The site on this target, 50S ribosomal protein L29 from Bdellovibrionota, is a helical surface where charged and greasy side chains sit side by side. A binder has to cover the hydrocarbon without stranding the charges, which are costly to pull out of water. The binder here is an antibody Fv, and all structures and changes in binding come from computation, not measurement.

Target: MEDAKYLSKEDKAKMEALKKELEVLKAEHKDFAKNKGGLTPEQRETWRVNSQRTNQVHIEIKDLRHKNILEAGK

Starting Fv: VH: EVQLVESGGGLVQPGGSLRLSCAASGFTDNNIIAHWVRQAPGKGLEWVAVIITKYGKTAYADSVKGRFTISADTSKNTAYLQMNSLRAEDTAVYYCARLGSSPDEPRFYWGQGTLVTVSS VL: DIQMTQSPSSLSASVGDRVTITCRASQDIDIDLAWYQQKPGKAPKLLIYSSSNLQSGVPSRFSGSGSGTDFTLTISSLQPEDFATYYCQQDYSAYLTFGQGTKVEIK

The two are predicted to dock like this:
Amino acid sequence: MEDAKYLSKEDKAKMEALKKELEVLKAEHKDFAKNKGGLTPEQRETWRVNSQRTNQVHIEIKDLRHKNILEAGK
Amino acid sequence: EVQLVESGGGLVQPGGSLRLSCAASGFTDNNIIAHWVRQAPGKGLEWVAVIITKYGKTAYADSVKGRFTISADTSKNTAYLQMNSLRAEDTAVYYCARLGSSPDEPRFYWGQGTLVTVSS
Amino acid sequence: DIQMTQSPSSLSASVGDRVTITCRASQDIDIDLAWYQQKPGKAPKLLIYSSSNLQSGVPSRFSGSGSGTDFTLTISSLQPEDFATYYCQQDYSAYLTFGQGTKVEIK
Repeated sequence: MEDAKYLSKEDKAKMEALKKELEVLKAEHKDFAKNKGGLTPEQRETWRVNSQRTNQVHIEIKDLRHKNILEAGK
Repeated sequence: EVQLVESGGGLVQPGGSLRLSCAASGFTDNNIIAHWVRQAPGKGLEWVAVIITKYGKTAYADSVKGRFTISADTSKNTAYLQMNSLRAEDTAVYYCARLGSSPDEPRFYWGQGTLVTVSS
Repeated sequence: DIQMTQSPSSLSASVGDRVTITCRASQDIDIDLAWYQQKPGKAPKLLIYSSSNLQSGVPSRFSGSGSGTDFTLTISSLQPEDFATYYCQQDYSAYLTFGQGTKVEIK
């Protein structure tokens, strides 16, 4: 993966785990969006928590992309 | 409230130097992720450089490599752009843009811009 | 390098019209795309981040959609204050690239 090319083996594994979690979160989001007019208050809170985690996963992925930058170039 | 204020622009002759500053307030993150983005008169937005203080990393657009240096002082919550060997094509409004890392607002914040004019 | 191709370069529309602006990335950038409004003499103002998230304080007539390579900004009912230039911006990479801009003129 070009966005992880210069990462350590440990950080590459973390990137892969985050990307897998993101796919699960995207699927859950689609399920909530399908039923948005019929969601209970509890389901809406679960959707809000899902959205917060999605944002956090994106932040962590972006942090790893920043770590992947070579000092002497891009 | 997050605020970014650029300063240090002005009129300079070709071959001259200027140092731009971007002072920030309202950020609580110790990591500075700051970009300089410029806009020449009547033109679009052009990325110039980035600094990521957490990893000590910098990167530059090819048009400025070897002439510009981005830096930061985390104790002052301030990023800088040292511009050397200035050319007429460097004439632009220079914006500072900082990336927030809050999961509530994972977005860029922009300053007002500072004008750099490179002319004889 | 990730190139952002924005279209149209300009448009004219009437108050109340639905306006759509598109942005295409030269590679998959997932949802790492923002939309900005810029008026003369002002800094860019964030409208949409992460492809579809409306920034606080931005009117609900603005919306964004897309993932991967194709993205849209929609203004559902154009208002006089929406006369401006609009830019898309990727931040999938550590550097930023911007579309060339779309100037929206109100008839």

H: and L: mark the heavy and light chains, and unprefixed residues belong to the target. Numbering runs sequentially along each chain, not by an antibody scheme. In the starting design, our first lead, L:Asp32 and L:Asp91 pair with Lys62, CDR-H2 meets Asp63 through Ile69, and CDR-H3 rests on Ile59.

## Candidate 1

The H:Tyr55→His + L:Tyr92→Leu variant is predicted to bind far less strongly. In the lead, H:Tyr55 of CDR-H2 hydrogen-bonds to Asp63 and lies against His66 and Lys67, while L:Tyr92 of CDR-L3 covers Arg65. The variant has no reliably modelled complex. Smaller side chains may leave these surfaces exposed, but neither swap can be blamed individually.

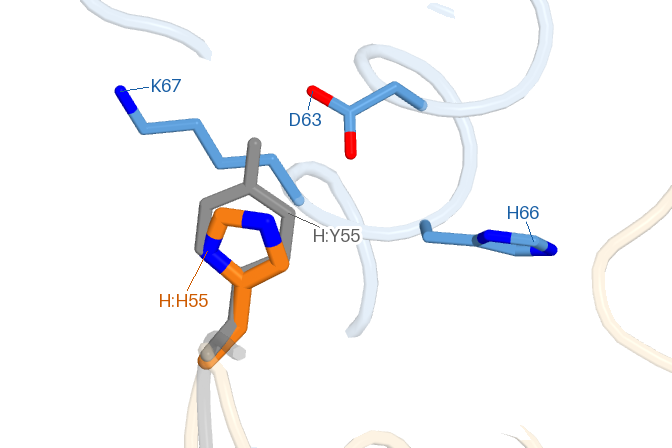
H:Tyr55→His overlaid on the earlier pose near Asp63, His66 and Lys67, with the old side chain gray, the new one orange and target residues blue. Here and below, any dashes link polar atoms that lie close in one sampled model; only those that persist from model to model count as bonds in the text.

## Candidate 2

With L:Ala94→Pro, predicted affinity is higher. Alanine at this CDR-L3 position touches only Ile69, whereas proline reaches His66 too. Its ring adds nonpolar surface and restricts the backbone, plausibly holding the loop in a useful shape. This becomes the current lead.

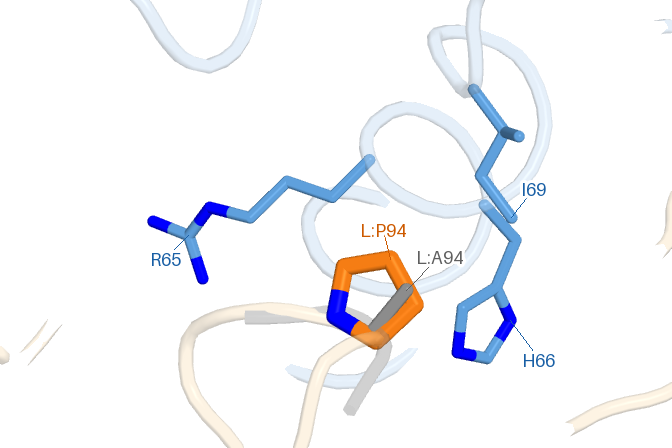
L:Ala94→Pro beside Arg65, His66 and Ile69.

## Candidate 3

L:Pro94→Arg brings a large predicted loss of binding. Proline's fit against His66 and Ile69 gives way to no dependable docking at all. A long cation probably suits this partly greasy spot poorly, especially with Arg65 nearby. Proline stays.

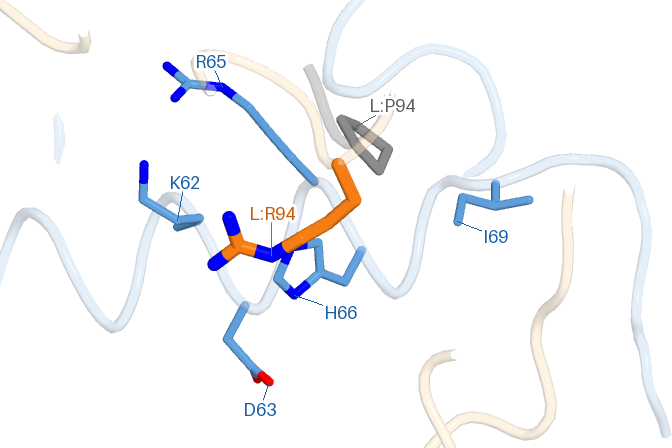
L:Pro94→Arg overlaid on the earlier pose, with Lys62, Asp63, Arg65, His66 and Ile69.

## Candidate 4

The computed verdict on H:Asp104→Gln is essentially unchanged binding. The CDR-H3 aspartate has no persistent partner, and glutamine only grazes Gln52. The position seems too peripheral for its charge to matter, and the swap is dropped.

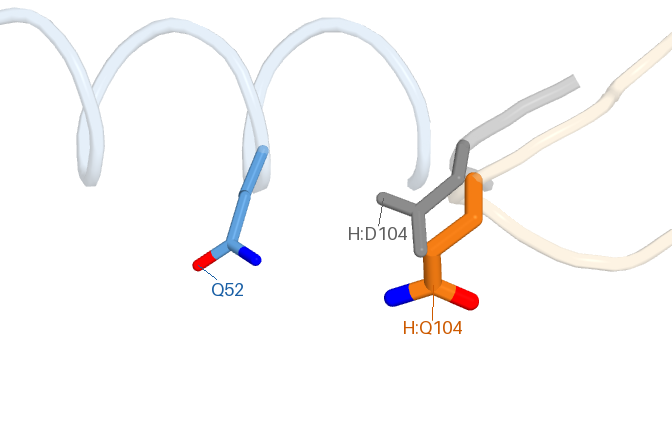
H:Asp104→Gln near Gln52.

## Candidate 5

The H:Lys54→Tyr + L:Asp91→Asn variant is expected to bind about as strongly as the current lead, which stays. H:Lys54 in CDR-H2 gives up its salt bridge to Asp63, and tyrosine finds no lasting replacement. In CDR-L3, L:Asn91 trades the Lys62 salt bridge for packing and makes a backbone hydrogen bond with His66. The Fv shifts, bringing H:Ile52 and H:Lys57 onto Leu70, which may offset the lost ion pairs.

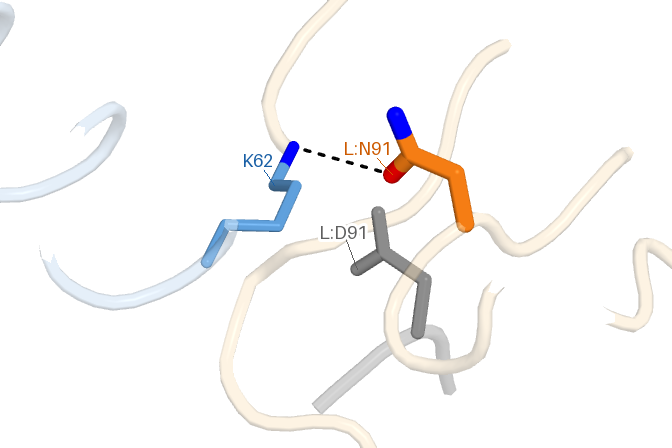
L:Asp91→Asn beside Lys62.

## Candidate 6

For H:Ile33→Gln, modelled affinity is lower. The CDR-H1 isoleucine packs against His66, and glutamine hydrogen-bonds to it instead. A new hydrogen bond need not be a profit: the amide must shed water to make it, and nonpolar contact is sacrificed. Isoleucine is kept.

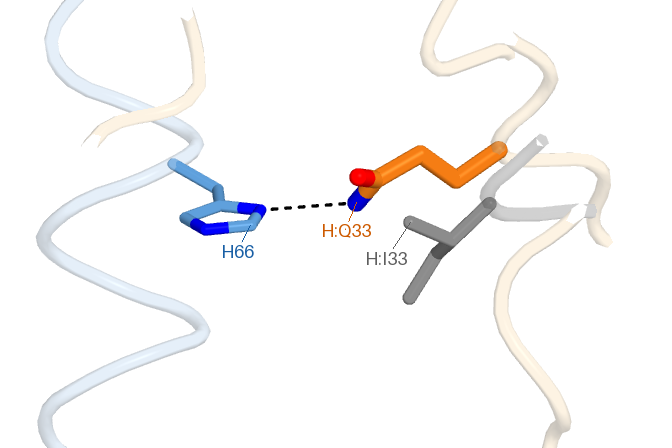
H:Ile33→Gln beside His66.

## Candidate 7

H:Lys57→Tyr + L:Asp91→Glu costs a great deal of predicted binding and is discarded. In CDR-H2, lysine's hydrogen bonds to the Lys67 and Ile69 backbone give way to tyrosine lying on Leu70 and Lys74 and hydrogen-bonding to Glu71. L:Glu91 keeps the Lys62 bridge. The shifted Fv loses heavy-chain packing on His66 and the bridge from L:Asp30 to Lys26, but these contacts alone don't explain so steep a fall.

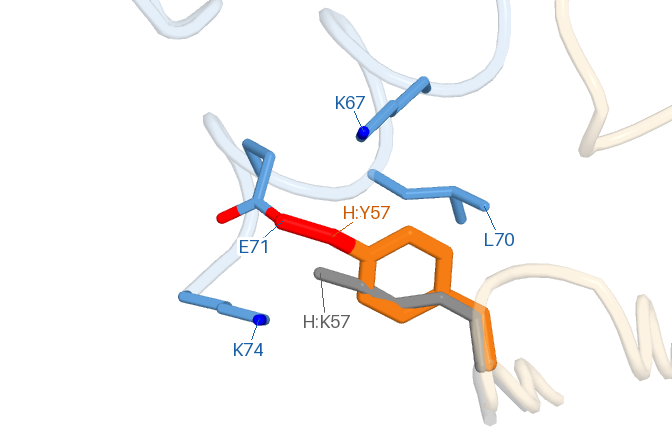
H:Lys57→Tyr with Lys67, Leu70, Glu71 and Lys74, the old binder overlaid on the new pose.

## Candidate 8

The verdict on L:Pro94→Leu is reduced binding in the model. Leucine retains Ile69 but misses His66, and as the Fv moves, H:Lys57 loses its hydrogen bonds to the target backbone. Hydrophobicity alone apparently cannot replace proline's compact shape, so the lead stands.

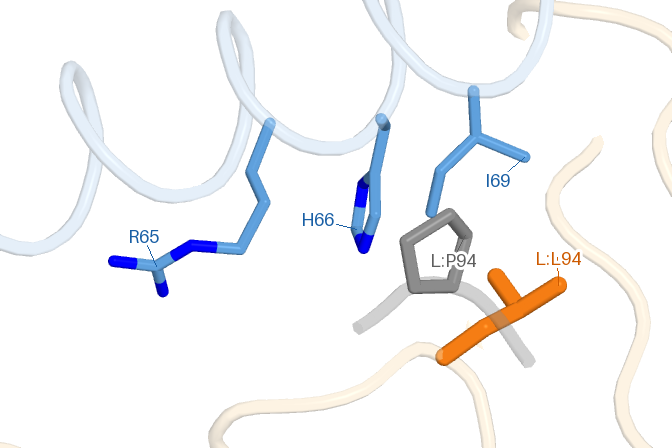
L:Pro94→Leu beside Arg65, His66 and Ile69.

## Candidate 9

H:Leu99→Tyr + L:Tyr92→Glu is predicted to bind about as well as the current lead and is not adopted. In CDR-H3, tyrosine presses on Lys62 where leucine only brushed it. L:Glu92 forms a salt bridge with Arg65, but puts negative charge beside Asp3, to which the old tyrosine hydrogen-bonded. L:Asp32 also loses its Lys62 bridge, so gains and losses may cancel.

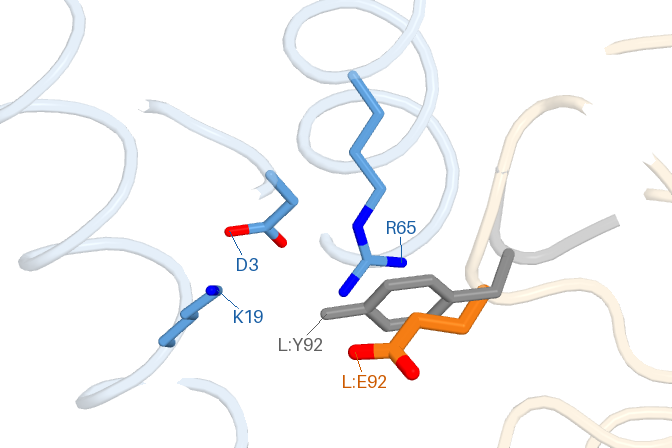
L:Tyr92→Glu among Asp3, Lys19 and Arg65.

## Candidate 10

Predicted affinity is much lower for H:Ser102→Phe + L:Tyr92→Val. The small CDR-H3 serine skims Ile59 and L:Tyr92 spans Asp3 and Arg65, but the variant yields no trustworthy complex. Phenylalanine might crowd the helix, or valine might be too short to cover Arg65. Neither swap is kept.

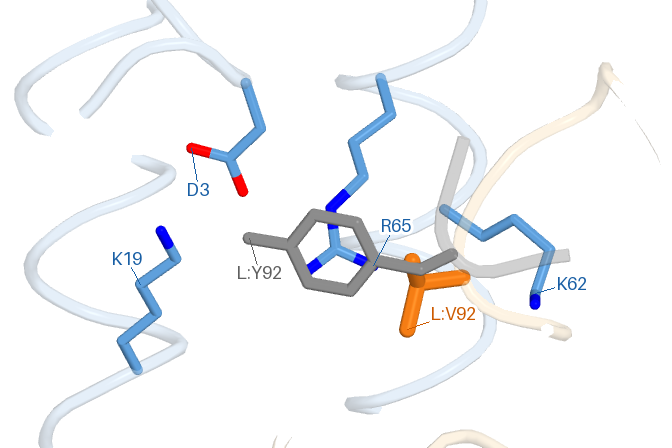
L:Tyr92→Val overlaid on the earlier pose, with Asp3, Lys19, Lys62 and Arg65.

## Candidate 11

L:Pro94→Val comes out as a loss in computed binding. Valine touches His66 and Ile69 just as proline does, though L:Tyr92 loses its hydrogen bond to Asp3. With the direct partners unchanged, the difference may lie in how proline shapes the loop. Proline remains.

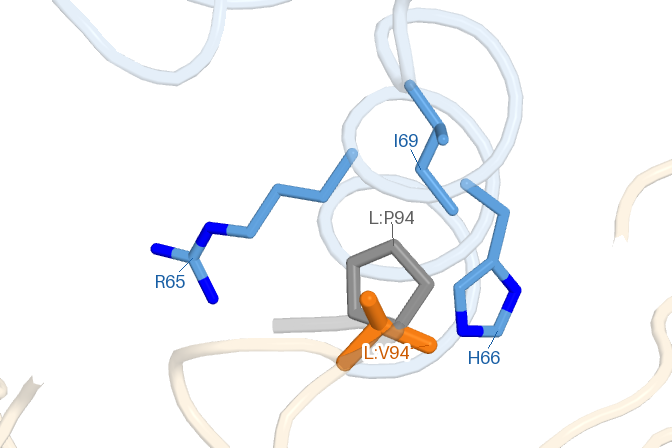
L:Pro94→Val beside Arg65, His66 and Ile69.

## Candidate 12

For L:Asp91→Leu, the prediction is roughly unchanged binding. Leucine packs along Lys62 instead of pairing with its charge, and makes a backbone hydrogen bond with His66. The Fv slides as in candidate 5, with H:Ile52 leaving His66 for Leu70. This salt bridge therefore looks replaceable, although aspartate stays in the lead.

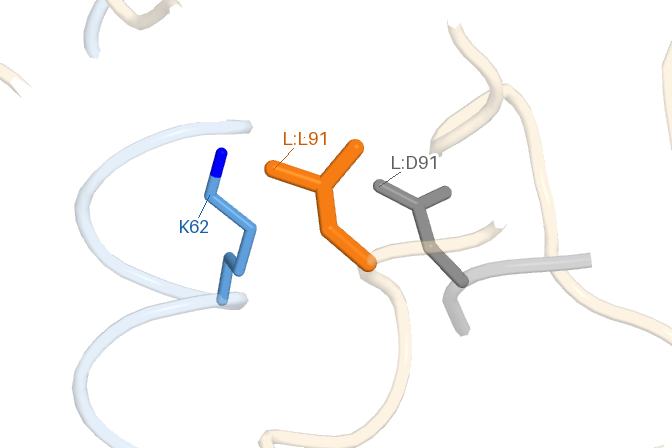
L:Asp91→Leu beside Lys62.

## Candidate 13

The L:Ile31→Lys + L:Tyr92→Arg variant is expected to bind about as strongly, so the lead holds. CDR-L1 loses isoleucine's contact with His58, and lysine finds no stable partner. L:Arg92 lies against Arg65 despite their like charges and makes a backbone hydrogen bond with His66. CDR-H2 again moves onto Leu70, perhaps compensating.

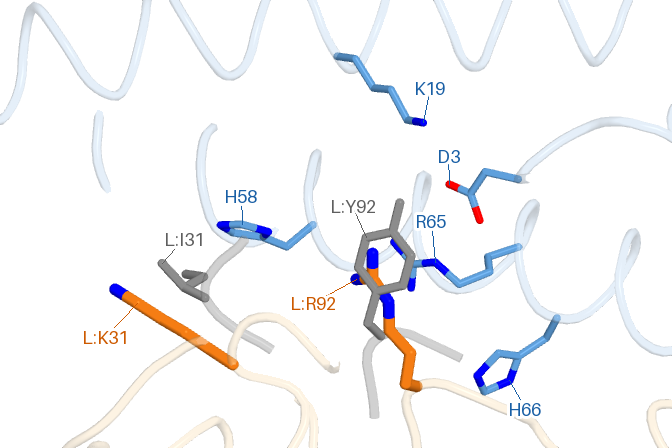
L:Tyr92→Arg and L:Ile31→Lys with Asp3, Lys19, His58, Arg65 and His66.

## Candidate 14

Modelled affinity is similar with H:Ile33→Phe + H:Lys54→Asn, and neither swap is carried forward. Phenylalanine preserves packing on His66, consistent with a nonpolar preference at H:33. Asparagine drops the Asp63 salt bridge, and H:Tyr55 also lets go of Asp63 as the Fv shifts. Fresh contacts with Leu70 and Glu71 may make up the difference.

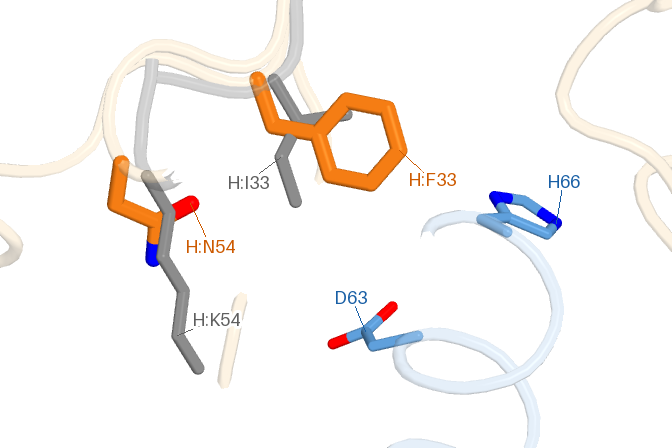
H:Ile33→Phe and H:Lys54→Asn with Asp63 and His66, the old binder overlaid on the new pose.

## Candidate 15

L:Ser52→Asp + L:Pro94→Val makes no clear difference to predicted binding, and the lead is retained. Neither side chain at L:52, in CDR-L2, holds onto the target. Valine now reaches Leu70 as well as His66 and Ile69. That might explain why it fares better than it did alone, but the contacts don't reveal how the aspartate would help.

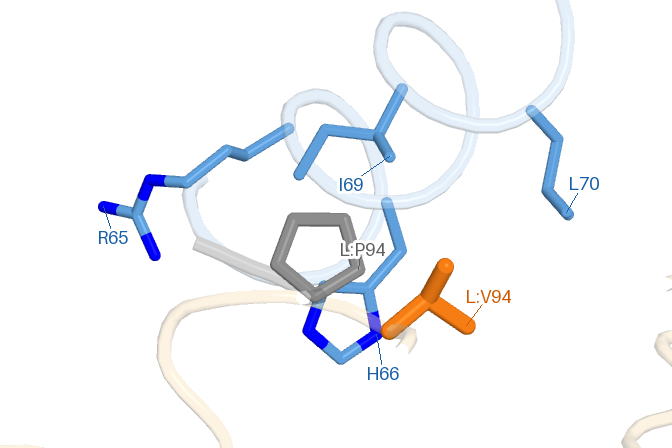
L:Pro94→Val beside Arg65, His66, Ile69 and Leu70.

## Candidate 16

The computed verdict on H:Gly56→Val + H:Lys57→Leu is improved binding. Leucine gives up lysine's hydrogen bonds to the target backbone and nestles against Lys67, Leu70, Glu71 and Lys74, whose side chains all offer hydrocarbon. The Fv shifts so that H:Val50 and H:Ile52 also cover Leu70, while H:Ile33 and H:Ile52 leave His66.

Burying that patch is a plausible source of the gain. H:Val56, like the glycine before it, has no lasting target contact but could reshape CDR-H2, so the credit belongs to the pair. Both enter the current lead.

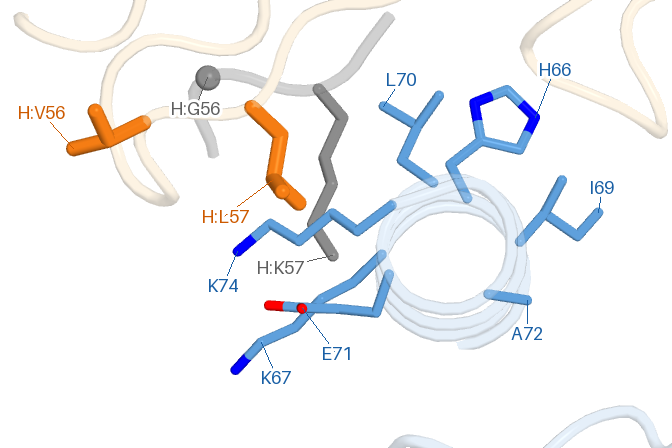
H:Lys57→Leu and H:Gly56→Val near His66, Lys67, Ile69, Leu70, Glu71 and Lys74.

## Candidate 17

The H:Leu57→Asp + L:Asp91→Gln variant is predicted to bind less strongly and is set aside. H:Asp57 still touches Leu70 and gains a salt bridge to Lys74, but sits close to the negative Glu71, and H:Val50 loses Leu70. L:Gln91 reduces the Lys62 bridge to a hydrogen bond, while L:Asp32 loses its own bridge there. Either region could account for the decline.

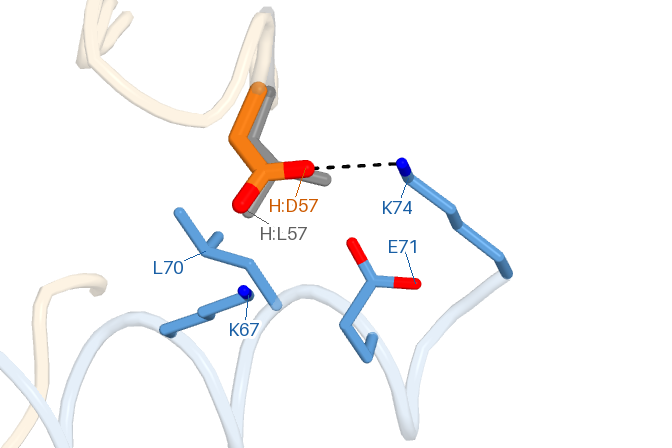
H:Leu57→Asp among Lys67, Leu70, Glu71 and Lys74.

## Candidate 18

With H:Ser101→Trp, expected affinity is similar. The CDR-H3 serine hardly reaches Ile59, while tryptophan leans on Asp63. There is evidently room for the ring, but covering a carboxylate probably earns little. Serine stays.

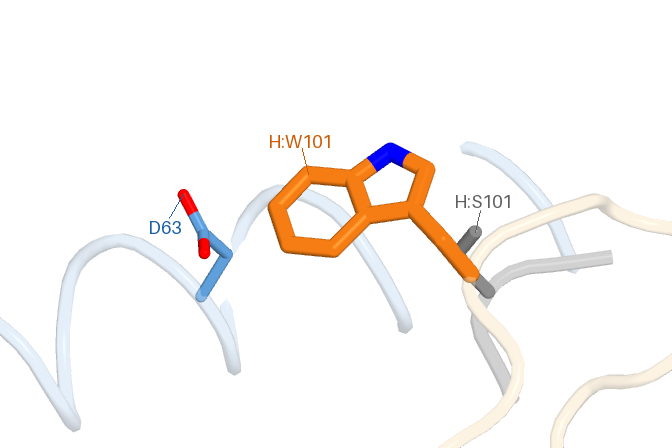
H:Ser101→Trp beside Asp63.

## What the predictions favor

The best design overall is candidate 16, carrying L:Ala94→Pro + H:Gly56→Val + H:Lys57→Leu. It has a confidently modelled interface and is predicted to bind far better than the starting Fv.

Final Fv: VH: EVQLVESGGGLVQPGGSLRLSCAASGFTDNNIIAHWVRQAPGKGLEWVAVIITKYVLTAYADSVKGRFTISADTSKNTAYLQMNSLRAEDTAVYYCARLGSSPDEPRFYWGQGTLVTVSS VL: DIQMTQSPSSLSASVGDRVTITCRASQDIDIDLAWYQQKPGKAPKLLIYSSSNLQSGVPSRFSGSGSGTDFTLTISSLQPEDFATYYCQQDYSPYLTFGQGTKVEIK

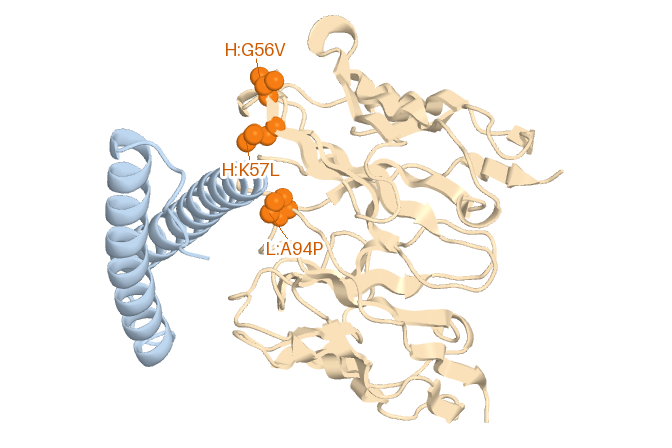
The whole final complex, with the target pale blue, the binder pale orange and side chains that differ from the start as orange spheres.

The predictions favor nonpolar cover over Ile69 and Leu70. CDR-H2 supplies H:Val50, H:Ile52 and H:Leu57, the last tested alongside H:Val56, and CDR-L3 supplies L:Pro94 and L:Tyr95. Compact, rigid proline is the preferred choice at L:94, where nothing else tried beats it.

Further along the helix, the modelled interface uses L:Asp32 and L:Asp91 against Lys62, with L:Asp32 and L:Tyr92 meeting Arg65. H:Lys54 and H:Tyr55 hold Asp63, while L:Ile31 and H:Pro106 cover His58 and Ile59. The salt bridges from H:54 and L:91 appear negotiable when the Fv can settle onto Leu70 instead.

The predictions argue against arginine or leucine at L:94 and glutamine at H:33. Tyrosine or aspartate at H:57, histidine at H:55, phenylalanine at H:102, leucine or valine at L:92, and glutamate or glutamine at L:91 also deserve caution, though each fared poorly only as part of a pair. Above all, avoid assuming that an extra polar contact will pay for lost nonpolar packing.